# Side-chain replacements in a minibinder against ribosomal protein bL25

The target was large ribosomal subunit protein bL25 from *Neisseria meningitidis* serogroup C / serotype 2a.

Target sequence: MTYEIQASVREAQGTGASRRLRREGQIPGILYGEGQEPVAIAVDHKTVFYALEKESFHTALIKLSLNGETKDVIVRDFQMHPFRREVQHIDFQAVKADQPVRIRVPLHIVNAENSQAVKLQGGRVSLLNTSVEVVALPANIPAFLDLDCAEVVAGDILHLSDIKLPEGVESVSLKRNENLAVATVTGKKR

Starting binder sequence: GSEDDLPVLFGFRAGGREYLVNVGPPKSEDEREFRRLFREFRRLAERRDERAEDVLDQMEDLARRNPALGRMWRSMQFYIYYSQ

This is the structural model for those sequences.
Amino acid sequence: MTYEIQASVREAQGTGASRRLRREGQIPGILYGEGQEPVAIAVDHKTVFYALEKESFHTALIKLSLNGETKDVIVRDFQMHPFRREVQHIDFQAVKADQPVRIRVPLHIVNAENSQAVKLQGGRVSLLNTSVEVVALPANIPAFLDLDCAEVVAGDILHLSDIKLPEGVESVSLKRNENLAVATVTGKKR
Amino acid sequence: GSEDDLPVLFGFRAGGREYLVNVGPPKSEDEREFRRLFREFRRLAERRDERAEDVLDQMEDLARRNPALGRMWRSMQFYIYYSQ
């Protein structure tokens, strides 16, 4: 999925300037990376607000248009207002196609409904971590990773090694020989 | 604080998916403080108290100083997003 975001350079900073931006339907942010000084930017609030809902946005290679130039970026951080429907701030990191990036990718449980644990043992699969930290070139970053639970039984513990990683994607922890647990399976053994 | 030592689990469903952060007992003073601030934040935000914003800023500062808190901080932003 391709995301494109229009940004402008902002000169005014601080609480008052940020509040004025938000009244105009924009949010402040920072663009950093590529060995340059961080650039203060403004982006459209509505565009960002709804993009953040999409899981794929958080792992996507985004085309950020700034001053007539397009940069490849990823979302690195965002901040919500505690109780208003408002994004307070969003940060992007510029990336290069030939430079690996370290990023957390969402983990999805799949096929658990077909398992003995769920069908026969009254169980369910619970994630211990909802994301996995990986290293990949920007083009190889998956939107999510599947944990196939079709064969799980009550009492099973699933680990990082049980995740089938796409080509070009490496787990940070597995590279360190740390085969961390990622899910547990409940249920009654009979 | 005894409550500050309890494991914290953030869990919510959105878009047909579950989002969970499973954390054990705190391993540092910064982590313990972060959890205390989170409980204060939730109390204030539930009442729509503007001081919730100040608490959130303090949590952000802790997360910037201590990379181990980054995952919890990011998960909080998703939690806030989907709770609205």

All structures and binding outcomes here were predicted by computation rather than measured.

## Design 1

Predicted affinity fell sharply with D49P, E50K and Q84R, so the starting binder remained the baseline. Its Glu50 formed a salt bridge with target Arg84, and its Gln84 lay against target Arg85. Positive charges at both positions may have repelled these arginines, but the variant could not be placed reliably, and the proline may also have contributed.

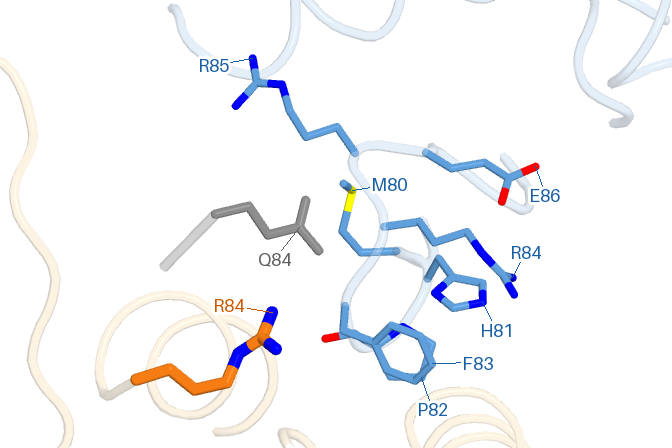
Q84R, overlaid on the starting pose near target Arg84 and Arg85, with the old side chain gray, the new one orange and target residues blue. The close-ups each come from a single predicted structure, whose polar contacts are dashed; the text follows the consensus of the predictions, so the two can differ.

## Design 2

Carrying R71Q and Y81L, the binder was predicted to attach much more firmly and became the baseline. In helix 3, Gln71 kept a hydrogen bond to target Asn129 while removing a positive charge beside target Arg104. Leu81 gave up tyrosine's hydrogen bond but still nestled against target Phe49, Leu52, Glu53 and Met80. Less repulsion, a better hydrophobic fit or both could explain the gain.

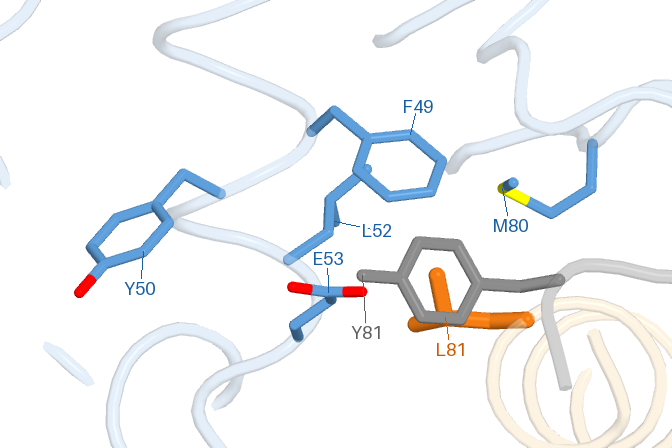
Y81L beside target Phe49, Leu52, Glu53 and Met80.

## Design 3

Computed against the baseline, A52V was flat for binding and was not kept. Alanine and valine at this helix 2 position both touched target Pro82 and Phe83, so the extra bulk apparently added little.

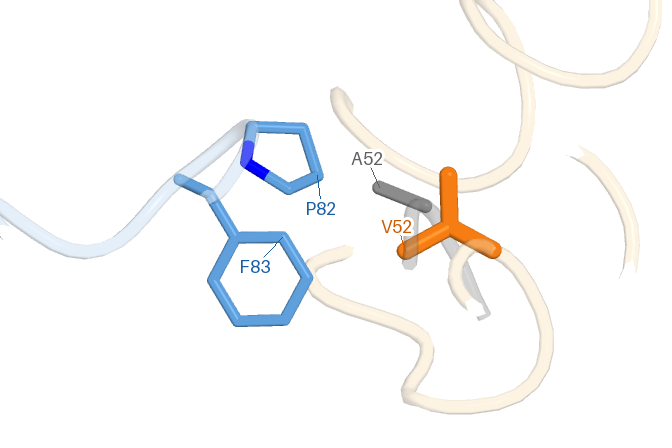
A52V beside target Pro82 and Phe83.

## Design 4

Predicted affinity held level with L56K and Q77I, and the baseline stood. In helix 3, Ile77 lost glutamine's hydrogen bond to the target's Met80 backbone. In helix 2, Lys56 exchanged contact with target Pro82 for bonds to Gln79 and that same backbone, so one replacement may have compensated for the other.

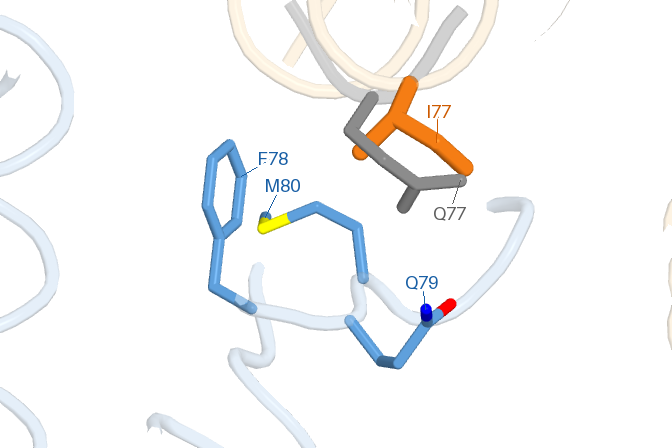
Q77I beside target Phe78, Gln79 and Met80.

## Design 5

Carrying R48F and Q71V, the binder was predicted to attach less firmly, and both replacements were dropped. Loop residue Phe48 still met target Phe83 but could not bond to its backbone, while Val71 lost the hydrogen bond to target Asn129. Either missing polar interaction might have mattered.

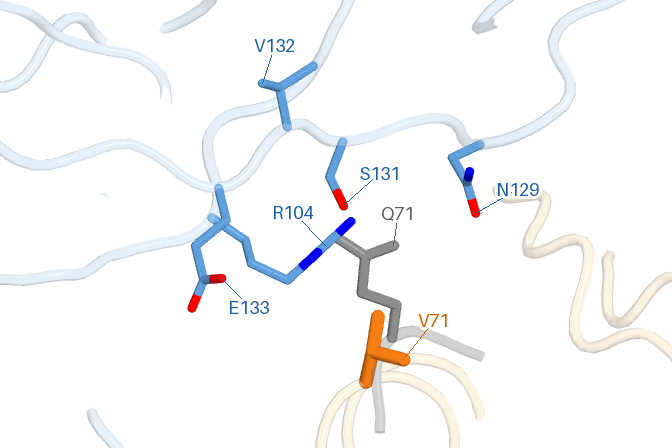
Q71V near target Arg104 and Asn129.

## Design 6

Computed against the baseline, Y82S was strongly negative for binding and was discarded. Tyr82, in helix 3, had rested on target Glu53 and hydrogen-bonded to its backbone. Serine, though it also bears a hydroxyl, was presumably too short to reach and made no lasting contact.

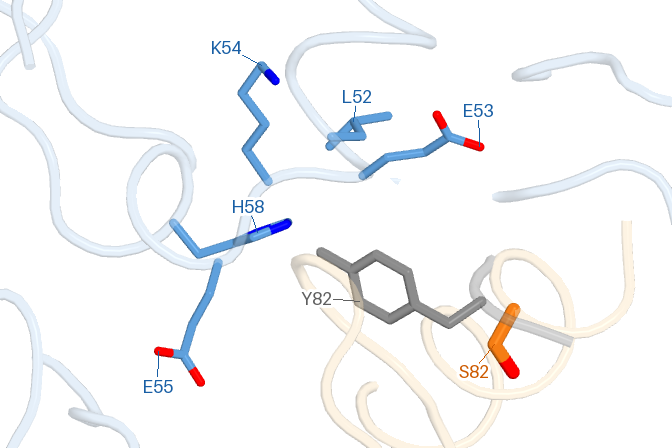
Y82S near target Glu53, Lys54 and Glu55.

## Design 7

Predicted affinity barely moved with D49F, S75T and Y82L, leaving the baseline in place. Loop position 49 still only grazed target Phe83, and Thr75 in helix 3 lost serine's bond to target Thr130. Leu82, like Ser82, made no lasting contact, so the lost tyrosine contacts did not fully explain Design 6. Leucine's bulk and helix preference may have helped, or new backbone bonds from binder Leu20 to target Thr130 may have compensated.

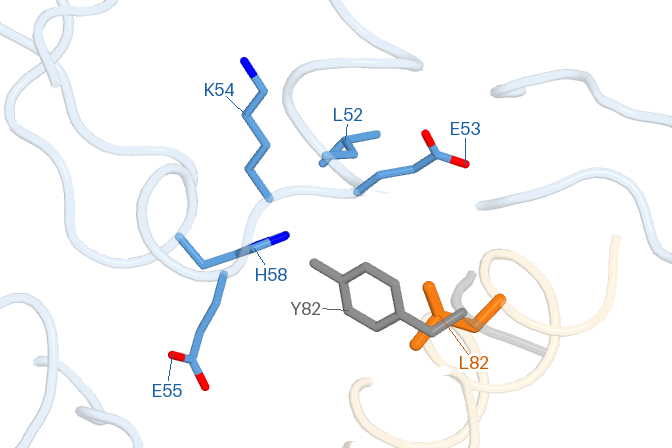
Y82L near target Glu53, Lys54 and Glu55.

## Design 8

Carrying Q71G, the binder was predicted to attach more firmly and became the baseline. Glycine gave up glutamine's hydrogen bond and scarcely reached target Arg104 and Asn129. However, the backbone of binder Met72 now bonded to Asn129, and binder Arg17 and Glu60 gained bonds to target Ile109 and His89, respectively. Removing the side chain may have let the surfaces settle together.

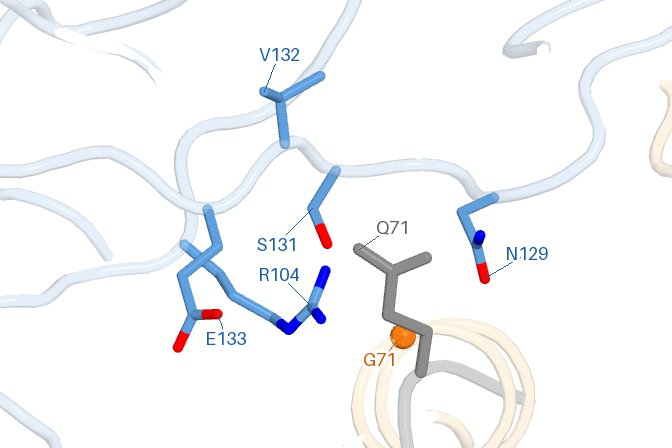
Q71G near target Arg104 and Asn129.

## Design 9

Computed against the baseline, V23W, E60R and R74Q together were positive for binding and were carried forward. Loop residue Trp23 bonded to the target's Leu128 backbone, where valine had made no lasting contact. Arg60, in helix 2, removed a negative charge near target Asp77 and kept a bond to Gln79, though not to His89. Gln74, in helix 3, traded a salt bridge with target Asp77 and a bond to the Arg76 backbone for a bond to Ser131, also removing a positive charge beside Arg104. Better charge matching plausibly helped, but no replacement was tested alone.

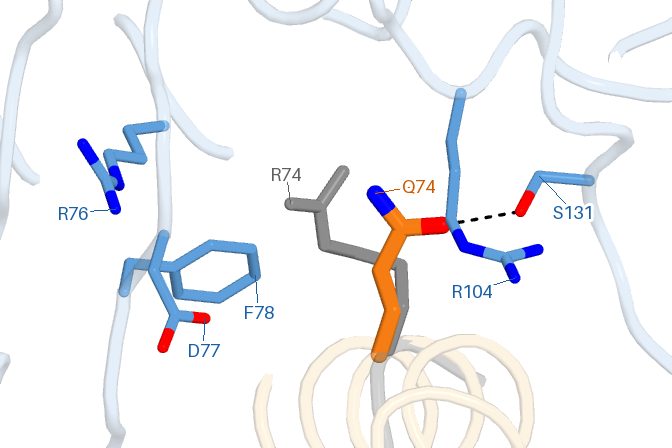
R74Q among target Asp77, Arg104 and Ser131.

## Design 10

Predicted affinity went down with F41W, E53M and W73N, and none was kept. Trp41 in helix 1 preserved contact with target Pro82. Met53 in helix 2 touched target His81 and Gln88 without glutamate's hydrogen bonds, and Asn73 in helix 3 lost tryptophan's hold on target Asp77 and Gln79. That last loss was a plausible cause, though it was not isolated.

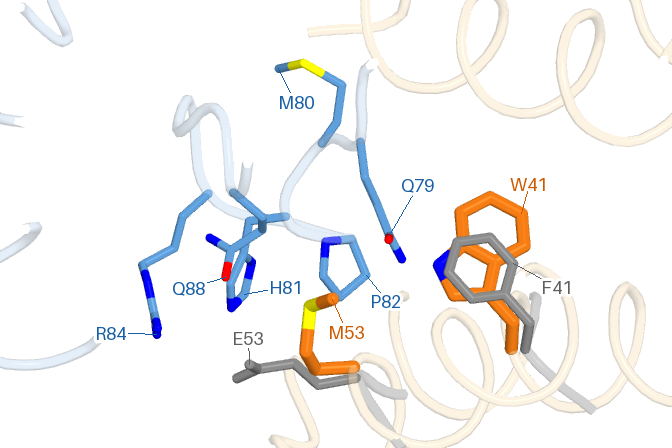
E53M and F41W near target His81, Pro82 and Gln88.

## Design 11

Carrying E53D, the binder was predicted to attach about as firmly, so the baseline stood. The shorter acid still reached target Pro82 and Gln88, suggesting that the lost bond to target His81 was dispensable.

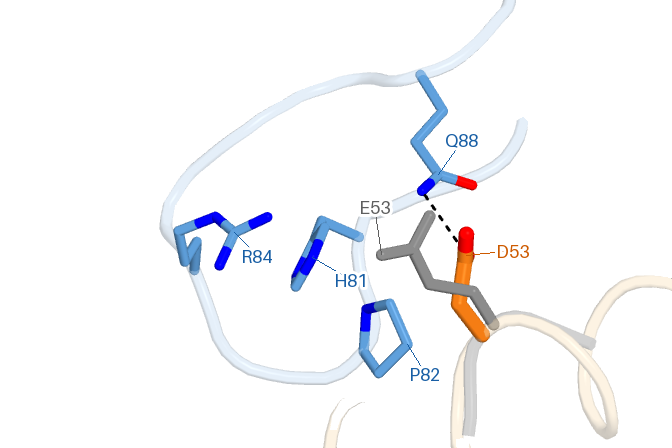
E53D near target His81, Pro82 and Gln88.

## Design 12

Computed against the baseline, G71Q was flat for binding, and glycine stayed. The restored glutamine leaned on target Arg104 and Asn129 and bonded to the Ser131 backbone. Glycine's earlier advantage thus seemed to depend on the surrounding sequence, which had since changed.

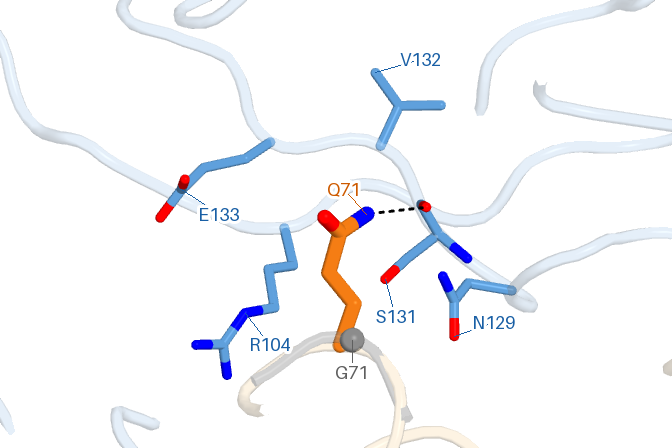
G71Q near target Arg104, Asn129 and Ser131.

## Design 13

Predicted affinity dropped steeply with L20I, G71W and Q77F, and all were discarded. Ile20 in strand 2 kept its backbone pairing with target Leu127 but lost contact with Ser126. Trp71 pressed against target Leu128 and Asn129, while binder Trp23 lost its bond to Leu128. Phe77 forfeited the bond to the target's Met80 backbone, this time with no Lys56 to substitute. Any of these changes could have contributed.

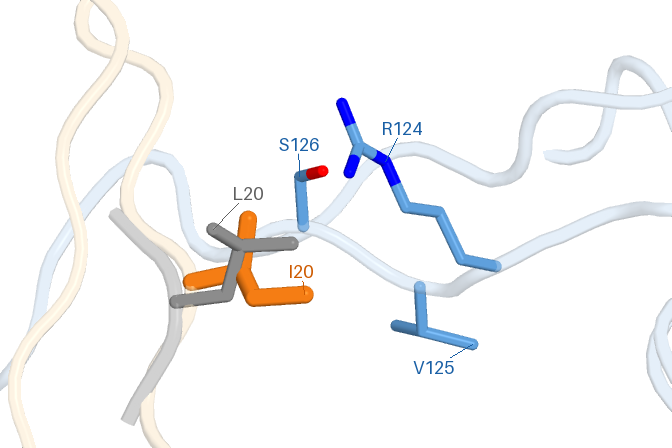
L20I beside target Arg124, Val125 and Ser126.

## Design 14

Carrying R35Q, R47Q and E53I, the binder was expected to attach with similar firmness, and the baseline was retained. Positions 35 and 47, in helix 1, had no persistent target contact before or after. Ile53 lay against target His81 and Pro82 without hydrogen bonds, again suggesting that glutamate's bonds mattered little.

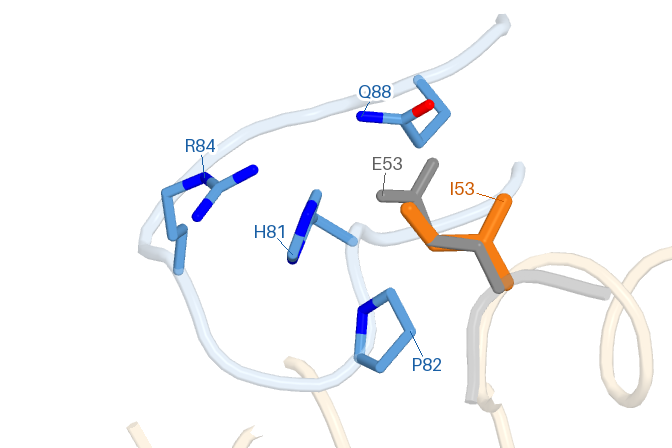
E53I near target His81, Pro82 and Gln88.

## Design 15

Computed against the baseline, R17N with A52L was negative for binding and was set aside. Asn17, in strand 2, still touched target His108 but lost arginine's bonds to it and to the Ile109 backbone. Leu52 added contact with target Phe83, while binder Glu53 and Asp57 lost bonds to target His81 and Gln79, respectively. Shorter reach at 17 or crowding at 52 may have been responsible.

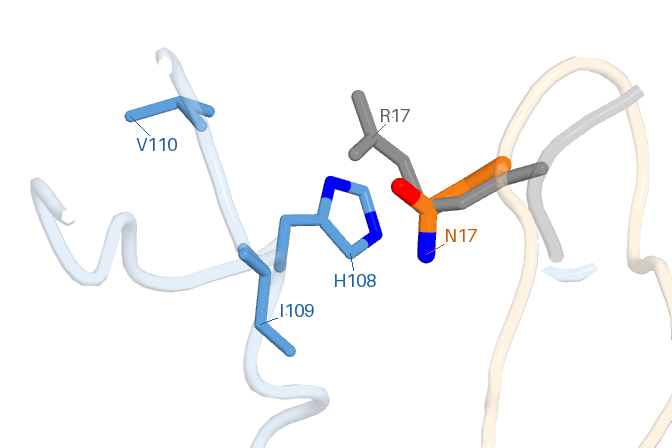
R17N beside target His108, Ile109 and Val110.

## Design 16

Predicted affinity was essentially unchanged with E50M and Q84M, and neither was adopted. Met50, in helix 2, lost the salt bridge to target Arg84. The binder's terminal Met84 exchanged hydrogen bonds to the target backbone for broader packing against Met80, Phe83, Arg84 and Arg85, which perhaps balanced the polar losses.

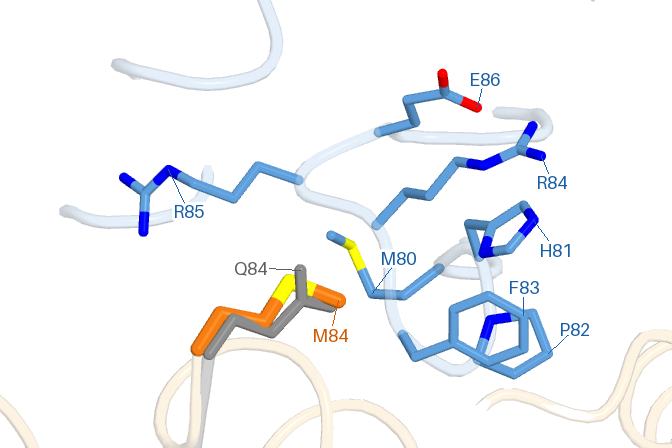
Q84M beside target Met80, Phe83, Arg84 and Arg85.

## What the predictions favored

Design 9 was the best overall, with far better predicted binding than the start, from which it differed by V23W, E60R, R71G, R74Q and Y81L.

Final binder sequence: GSEDDLPVLFGFRAGGREYLVNWGPPKSEDEREFRRLFREFRRLAERRDERAEDVLDQMRDLARRNPALGGMWQSMQFYILYSQ

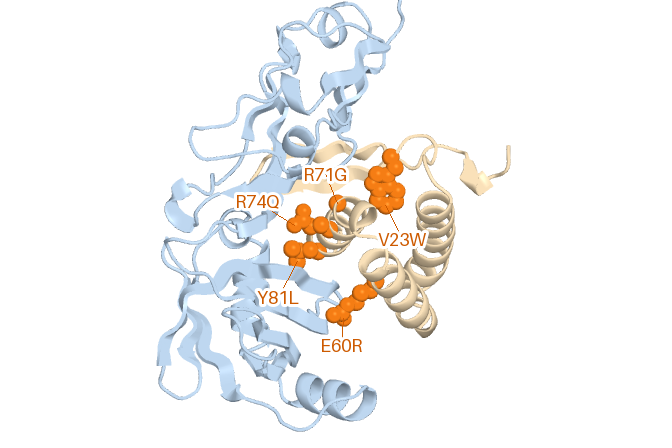
The final complex, with the target pale blue, the binder pale orange and side chains that differ from the start as orange spheres.

The predictions favored hydrophobic packing from helix 3, with binder Phe78, Ile80 and Leu81 covering target Phe49, Leu52, His58, Phe78 and Met80. Binder Phe41, Ala52 and Leu56 surrounded target Pro82, while strand 2 paired with the target's Leu127 backbone. Around these contacts, the preferred binder side chains had the reach to form hydrogen bonds: Arg17, Arg48, Trp73, Gln77 and Tyr82. Of these, only Tyr82 was replaced alone.

Near target Arg104, the favored binder residues were neutral: glycine or glutamine at 71 and glutamine at 74, the latter introduced together with Trp23 and Arg60. Binder position 53 tolerated both aspartate and isoleucine. The predictions argued most directly against serine at 82. Combined replacements also suggested avoiding positive charges facing target Arg84 and Arg85, valine or tryptophan at 71, and leaving the target's Met80 backbone without a hydrogen-bond partner.